Side-chain swaps in a nanobody against a helix-turn-helix protein

The target was a helix-turn-helix domain-containing protein from Actinomycetes.

Target sequence: MSTRFLTIADVAEQLQLSAQAVRALIRTGDLPAIQVGARKLWRIEDQALEDYIQRQLASTRAMVAAGWGEDEEP

Starting nanobody, numbered sequentially along the chain: EVKLVESGGGLVQPGGSLRLSCAASGFTLSGYLVGWYRQTPGKQRDLVADILGGGLTHYGDSVKGRFTISRDNTKNTVYLQMNSLKPEDTAVYYCAAIEVFTPKHAYWGQGTQVTVSS

Predicted complex (target, then binder):
């Protein structure tokens, strides 16, 4: 099984976020990433991105089930 | 102006079909978790189905195998195909578009009535 690594730009495109927002996720630890090489370039394992997406979907579904956003409904 | 517009509700006999549409204006649905929720008077909203991207779908247990959620990005629209309808499916159906990553924001439609009755 080969592991694929993504750049910050790859992740930003997939999540429809800015590169700055992706770096913030890395800084907070929400998105696990590693630095590689002497230049310490960020790389994100594709499984780590997939796990992050699933955690966010589960969290979002739980928030809606608990009534999140009811006061702002049309 | 940003809004979601639901359509396709109505009165249908048991065993019948309806297709609900949720069209977005003022923003694109790409990147949002788009879902259908239903509510009967006096009860909390129940998740019916949601979709993220082209293939990450999820269904409530009571609708699996009968309902199908899909997205048409060229029309900026999400559909809920409802087959084999039962009286228990009678409810107001709401569409929601929810940012999943950061920051989390939600847009809700005003709802469309589905009534399954003889």
């Amino acid at each position: 099984m080969s592991t694929r690594f993504l750049t910050i730009a790859d992740v930003a495109e997939q999540l429809q976020l800015s590169a700055q927002a992706v770096r913030a996720l890395i800084r907070t630890g929400d998105l696990p990433a590693i630095q590689v090489g002497a230049r310490k370039l960020w790389r994100i394992e594709d499984q780590a991105l997939e796990d992050y997406i699933q955690r966010q979907l589960a969290s979002t579904r739980a928030m809606v089930a608990a009534g999140w956003g009811e006061d702002e409904e049309p | 102006e940003v809004k979601l517009v639901e359509s396709g509700g109505g009165l249908v006999q048991p065993g019948g079909s309806l297709r609900l549409s949720c069209a977005a204006s003022g923003f694109t649905l790409s990147g949002y978790l788009v879902g259908w929720y239903r509510q009967t008077p006096g009860k909390q909203r129940d998740l019916v189905a949601d979709i993220l991207g082209g293939g990450l779908t999820h269904y409530g247990d009571s609708v699996k195998g009968r309902f199908t959620i899909s997205r048409d990005n060229t029309k900026n629209t999400v559909y809920l195909q409802m087959n084999s309808l039962k009286p228990e499916d009678t409810a107001v159906y709401y569409c929601a578009a929810i940012e999943v990553f950061t920051p989390k924001h939600a847009y809700w439609g005003q709802g469309t009535q589905v009534t399954v009755s003889s």

Every structure and every effect on binding described here was computed, with nothing measured in a lab.

The first trial made the swap L52V in the binder's CDR2 loop, and the predicted outcome was a loss of affinity. Leu52 had rested against Leu57 on a target helix, whereas the valine variant could not be placed on the target with confidence. Valine is also hydrophobic but is one carbon shorter, so it may have lacked the necessary reach. The starting design remained the parent sequence, the best so far and the basis for the next swap.

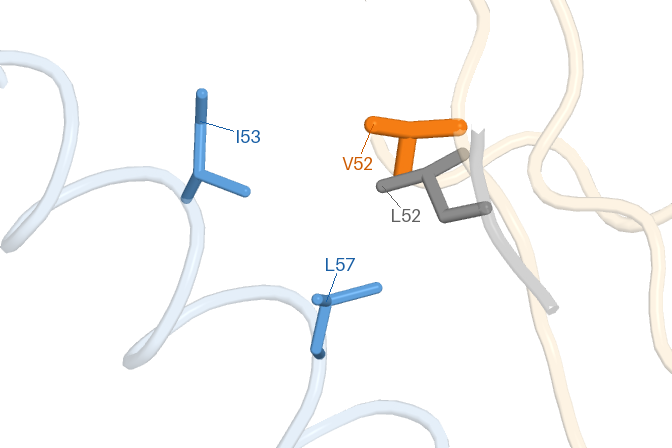
L52V, with the old side chain in gray, the new one in orange, and target residues Ile53 and Leu57 in blue. Here and below, any dashes link polar atoms that lie close in one sampled model; the description keeps to bonds found in a majority of the models.

Calculations indicated that T102G, in CDR3, favored complex formation. Thr102 had only grazed the target's Leu17 and Leu25, and glycine kept just a faint touch on Leu17. These contacts did not explain the gain, though glycine's flexible backbone may have let the loop settle more comfortably. The swap became part of the parent sequence.

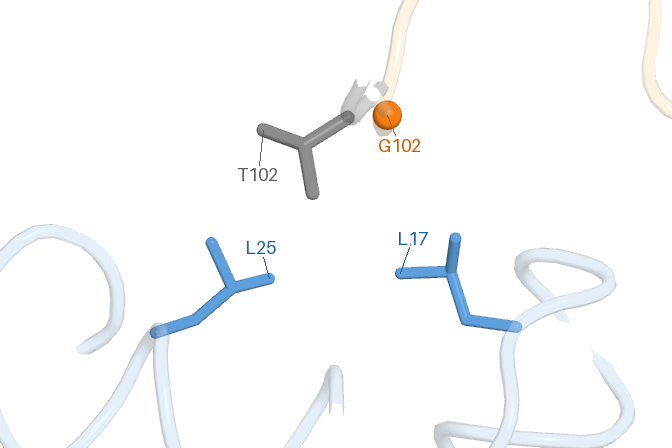
T102G beside target residues Leu17 and Leu25.

For H58F, in CDR2, predicted affinity came out about flat. Histidine and phenylalanine both lay against the target's Arg61, which suggested that a flat ring served here with or without histidine's nitrogens. The parent sequence kept His58.

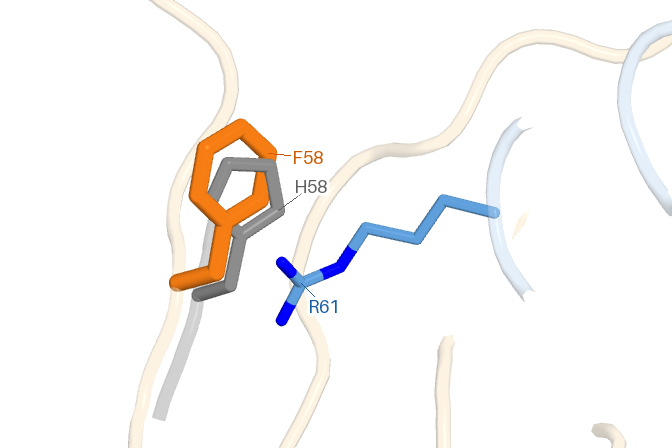
H58F beside target residue Arg61.

Modelling placed V100M, in CDR3, far below the parent sequence. Val100 had sat against the target's helical residues Gln56 and Leu57, and with methionine no reliable arrangement of the complex emerged. A long, flexible chain was probably hard to accommodate where a compact, branched one had fitted.

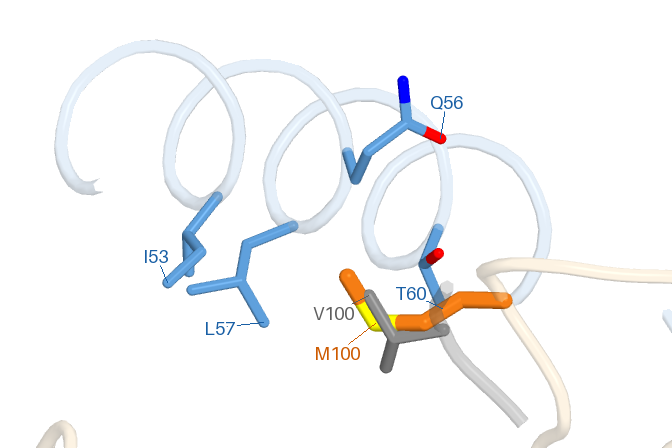
V100M with target residues Ile53, Gln56, Leu57 and Thr60.

The next trial, I98L in CDR3, brought a large predicted loss of affinity. Leucine touched the target's Thr60 and Trp68, as isoleucine had. Elsewhere, the binder's Lys104 gained a hydrogen bond to target Gln56, while its Trp108 traded a hydrogen bond to the backbone of target Gly69 for simple packing. Moving the side chain's branch point may have shifted its neighbors, but these modest changes did not fully account for so large a drop.

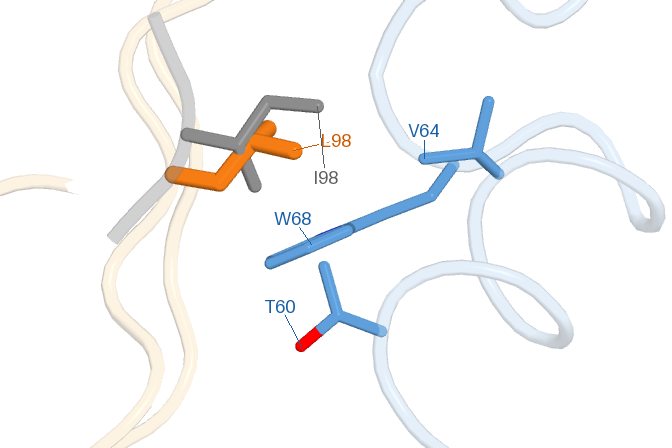
I98L with target residues Thr60, Val64 and Trp68.

According to the calculations, E99R in CDR3 favored the complex. Glu99 had made no lasting contact with the target, but arginine formed hydrogen bonds to the backbone of target Leu15 and Gln16. The binder also added packing between its Val100 and target Thr60, and a hydrogen bond from its Lys104 to target Gln56. Arginine's long side chain ends in hydrogen bond donors, which plausibly suited backbone carbonyls where a target helix gives way to a loop. Arg99 was carried forward.

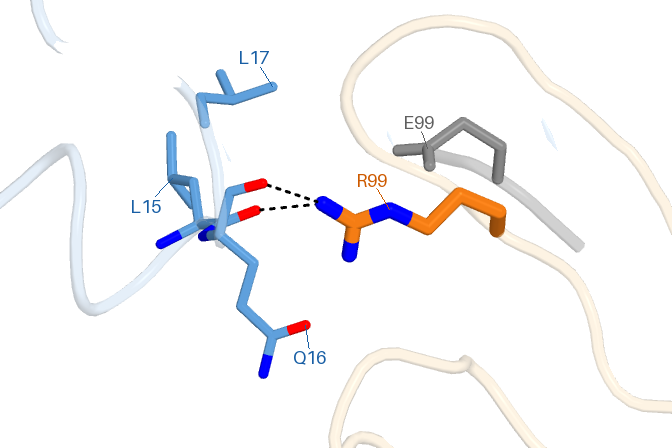
E99R with target residues Leu15, Gln16 and Leu17.

With V100F in CDR3, predicted affinity went sharply down. Valine had been nestled against the target's Gln56, Leu57 and Thr60, and the phenylalanine variant yielded no trustworthy model of the complex. As with methionine, the likely trouble was too much side chain for the space beside the helix.

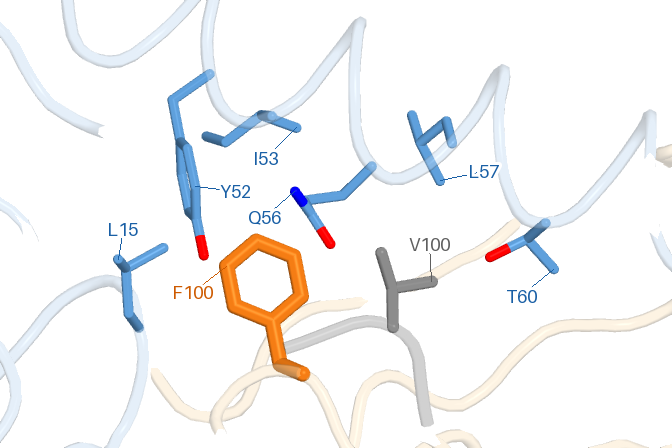
V100F with target residues Leu15, Tyr52, Ile53, Gln56, Leu57 and Thr60.

The prediction for G53F, in CDR2, put it above the parent sequence. Glycine, having no side chain, had offered the target no steady contact, while phenylalanine leaned on the target's Gln14. Although glutamine is polar, its methylene groups and flat amide give a ring something to lie against, and this added surface probably supplied the gain. Phe53 joined the parent sequence.

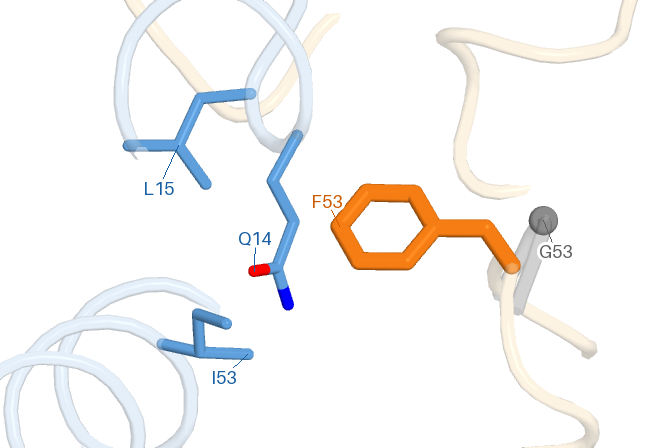
G53F with target residues Gln14, Leu15 and Ile53.

For D50E, in CDR2, the predicted outcome was a large loss of affinity. Asp50 had formed a salt bridge with the target's Arg61, and glutamate preserved it. The binder's Phe53, Ile98 and Trp108 even picked up packing, but its Arg99 lost the hydrogen bond to target Leu15, and its Val100 lost touch with target Thr60. Fitting an extra methylene into the salt bridge may have nudged the rest of the interface out of position.

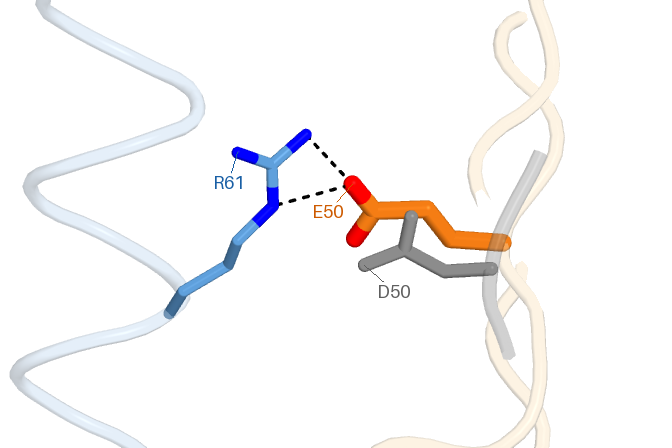
D50E beside target residue Arg61.

The calculations indicated that D50S strongly disfavored complex formation. Serine is short and uncharged, so it could not reproduce the salt bridge to target Arg61, and the variant's position on the target was left uncertain. A small polar group was apparently no substitute for the negative charge.

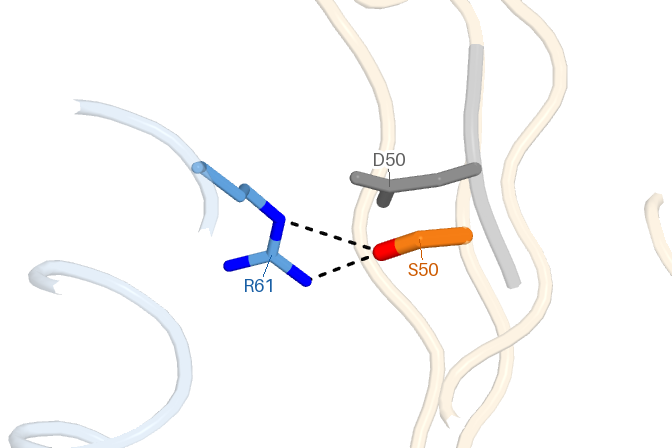
D50S beside target residue Arg61.

With D50Q, predicted affinity fell steeply. Glutamine has the length of glutamate but a neutral amide at its tip, and it gave no dependable model of the complex. Taken together, the swaps at this position suggested that pairing with target Arg61 called for both aspartate's charge and its short reach. Asp50 stayed.

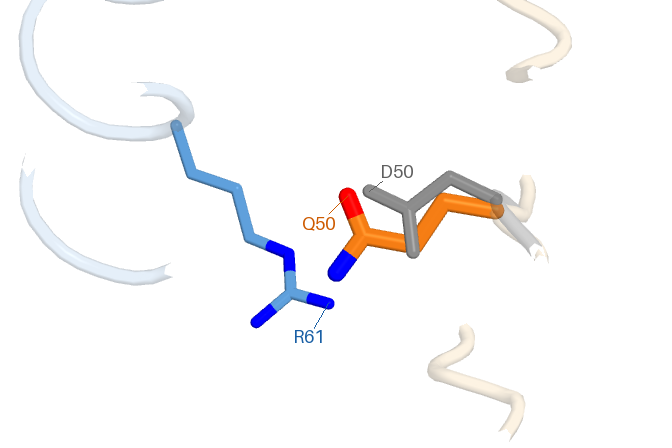
D50Q, with the variant laid onto the earlier design's pose, beside target residue Arg61.

Modelling ranked F53Y, in CDR2, below the parent sequence. Tyrosine kept the packing on target Gln14 and added a hydrogen bond to that residue's backbone, while the binder's Val100 gained contact with target Leu57. The contacts alone did not explain the decline. One possibility is that the hydroxyl gave up more in leaving water than the new bond repaid.

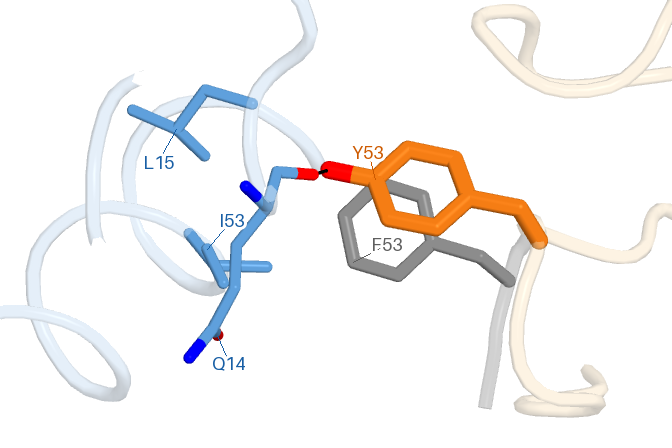
F53Y with target residues Gln14, Leu15 and Ile53.

The trial of R99Q, in CDR3, gave a large predicted loss of affinity. Arginine's hydrogen bonds to the backbone of target Leu15 and Gln16 disappeared, and glutamine found no stable partner. New packing of the binder's Phe53 on target Gln16, and of its Ile98 on target Thr60, did not compensate. Glutamine can donate hydrogen bonds too, so arginine's advantage probably lay in its length, its positive charge or both.

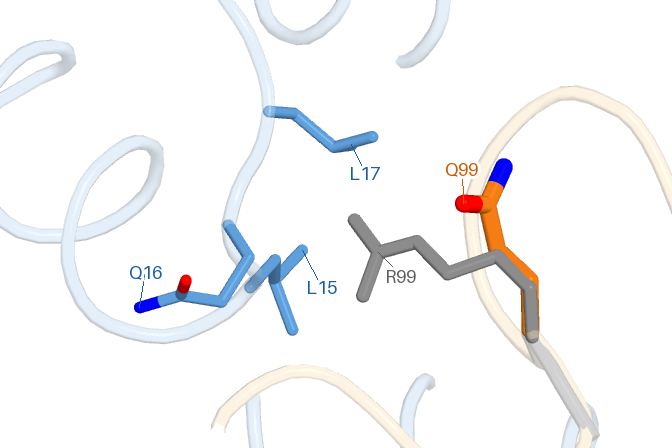
R99Q with target residues Leu15, Gln16 and Leu17.

In the calculations, F53P in CDR2 heavily disfavored the complex. Proline made no consistent contact where phenylalanine had covered target Gln14, and the binder's Leu33 came away from target Leu57. Contacts appeared elsewhere, including a hydrogen bond from the backbone of binder Gly102 to target Tyr52, but they were not enough. Besides removing the aromatic ring, proline restricts the backbone and may have distorted the loop.

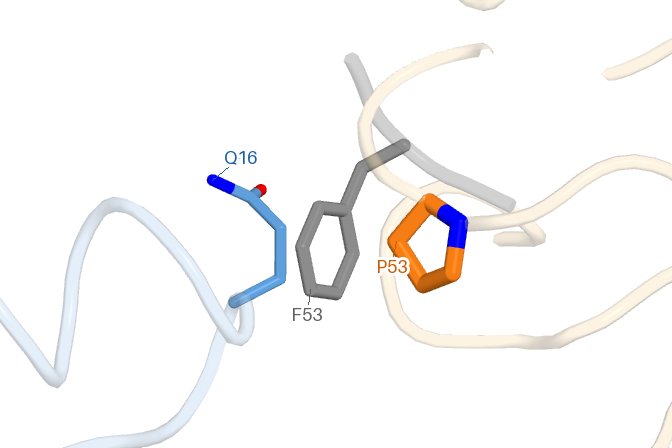
F53P, with the old binder laid onto the new pose, beside target residue Gln16.

For L33F, in CDR1, computed affinity went down. Leucine had touched the target's Leu57, and phenylalanine reached both Leu57 and Thr60, with further packing gained by the binder's Phe53 and Ile98. Nothing in those contacts explained the loss, although a rigid ring may have fitted less easily against the helix. Touching more of the target did not make a better design.

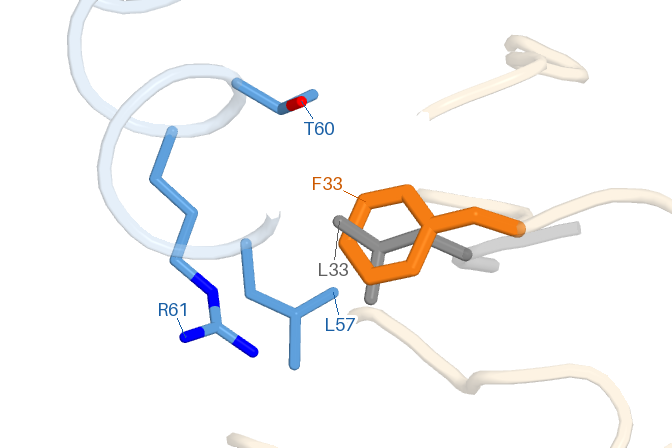
L33F with target residues Leu57, Thr60 and Arg61.

The prediction placed V100L, in CDR3, below the parent sequence. Leucine retained valine's contacts with target Gln56 and Thr60 and extended to Leu57, while the binder's Ile98 also met target Thr60. The penalty was milder than for methionine or phenylalanine, consistent with a tight site that tolerated leucine better but still suited the smaller valine best.

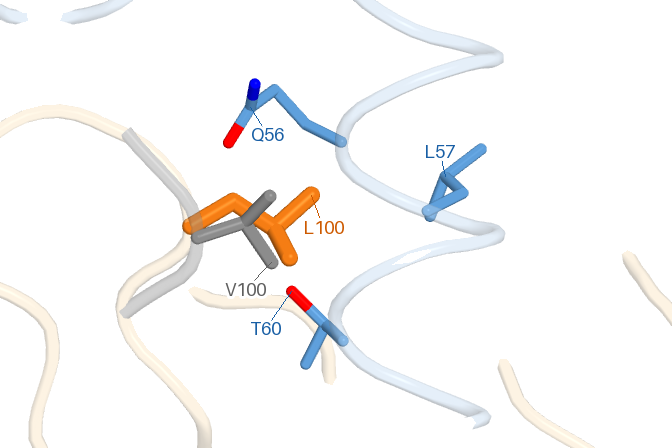
V100L with target residues Gln56, Leu57 and Thr60.

The predicted outcome of F101V, in CDR3, was a large loss of affinity. Phe101 had lain in a mostly hydrophobic patch formed by the target's Leu15, Leu17, Tyr52, Ile53 and Gln56. Valine reached all of these except Ile53. The binder's own Phe53 also parted from target Gln14, and its Val100 from target Gln56. The smaller side chain probably underfilled the patch and loosened the packing nearby.

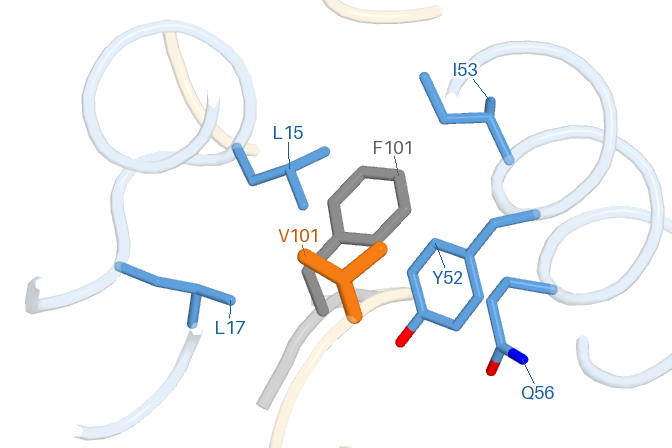
F101V with target residues Leu15, Leu17, Tyr52, Ile53 and Gln56.

Calculations indicated that F53W, in CDR2, disfavored complex formation. Where phenylalanine had rested on target Gln14, tryptophan hydrogen bonded to that residue's backbone and lay against target Leu15 and Gln16. The binder's Val100 gained contact with target Leu57, but its Trp108 lost the hydrogen bond to target Gly69. The bulkier ring may have altered how the whole binder sat, and Phe53 was retained.

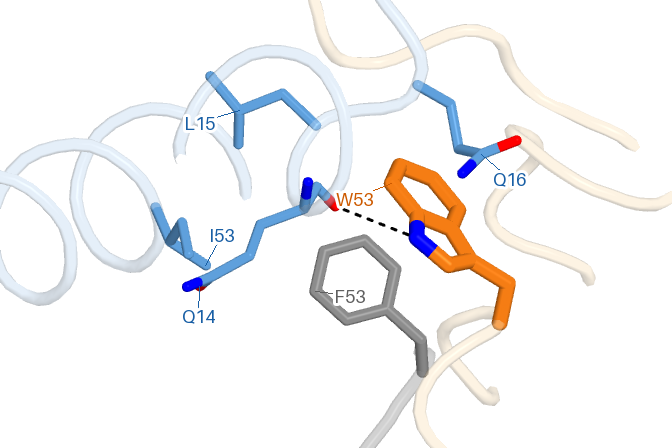
F53W with target residues Gln14, Leu15, Gln16 and Ile53.

H58F was tried again in CDR2, now alongside the binder's Arg99 and Phe53, and predicted affinity stayed roughly level. Either ring again rested on the target's Arg61, so the intervening swaps seemed not to have changed this position's tolerance. The parent sequence was left as it was.

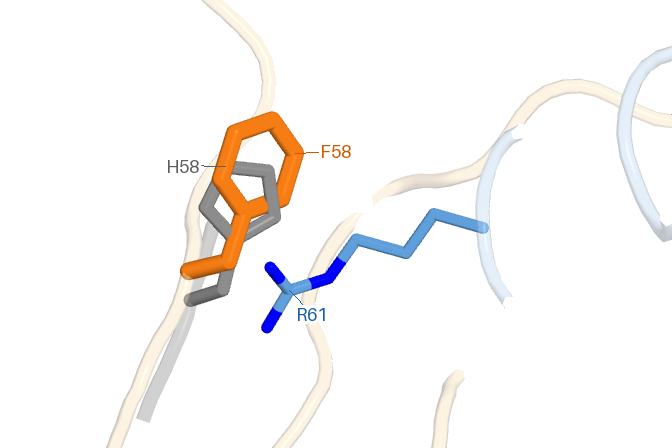
H58F next to target residue Arg61.

The best design overall combined T102G, E99R and G53F. It was predicted to bind far better than the starting nanobody, with moderate confidence in the modelled interface.

Final sequence: EVKLVESGGGLVQPGGSLRLSCAASGFTLSGYLVGWYRQTPGKQRDLVADILFGGLTHYGDSVKGRFTISRDNTKNTVYLQMNSLKPEDTAVYYCAAIRVFGPKHAYWGQGTQVTVSS

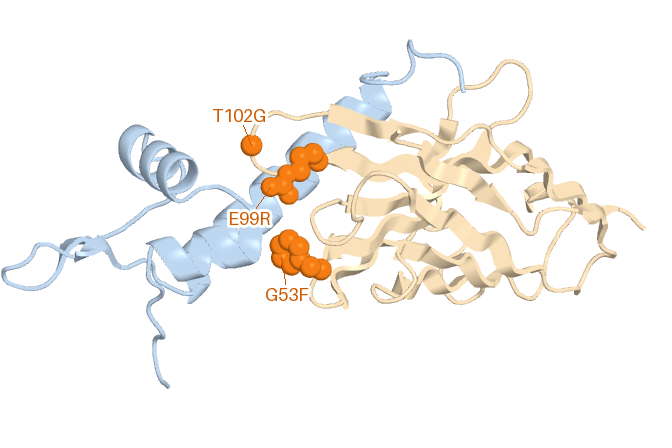
The whole final complex, with the target in pale blue, the binder in pale orange and the side chains that differ from the start as orange spheres.

Against this target, the predictions favored closely sized hydrophobic side chains along the helical surface. On the binder, that meant a large ring at Phe101 for the patch around target Leu15 and Tyr52, a compact Val100 against target Gln56 and Thr60, Ile98 against target Trp68, and Leu33 and Leu52 on target Leu57. Phenylalanine was the best residue tried at binder position 53, beside target Gln14. Glycine was preferred to threonine at binder position 102, and position 58 accepted either histidine or phenylalanine.

The favored polar anchors were the binder's Asp50, a short acid paired with target Arg61, and its Arg99, a long donor reaching the backbone of target Leu15 and Gln16. Other binder residues, including Tyr37, Lys104, Ala106 and Trp108, covered the region around target Met63, Val64 and Trp68 in the model, but no swap tested their preferences.

The predictions argued against enlarging the binder's Leu33 or Val100, shrinking its Leu52 or Phe101, moving the branch of its Ile98, lengthening or neutralizing its Asp50, and giving up its Arg99. They also disfavored proline or a larger, more polar ring in place of its Phe53. Several of those swaps added contacts and still fared worse, so the fit of a side chain appeared to matter more than how much of the target it touched.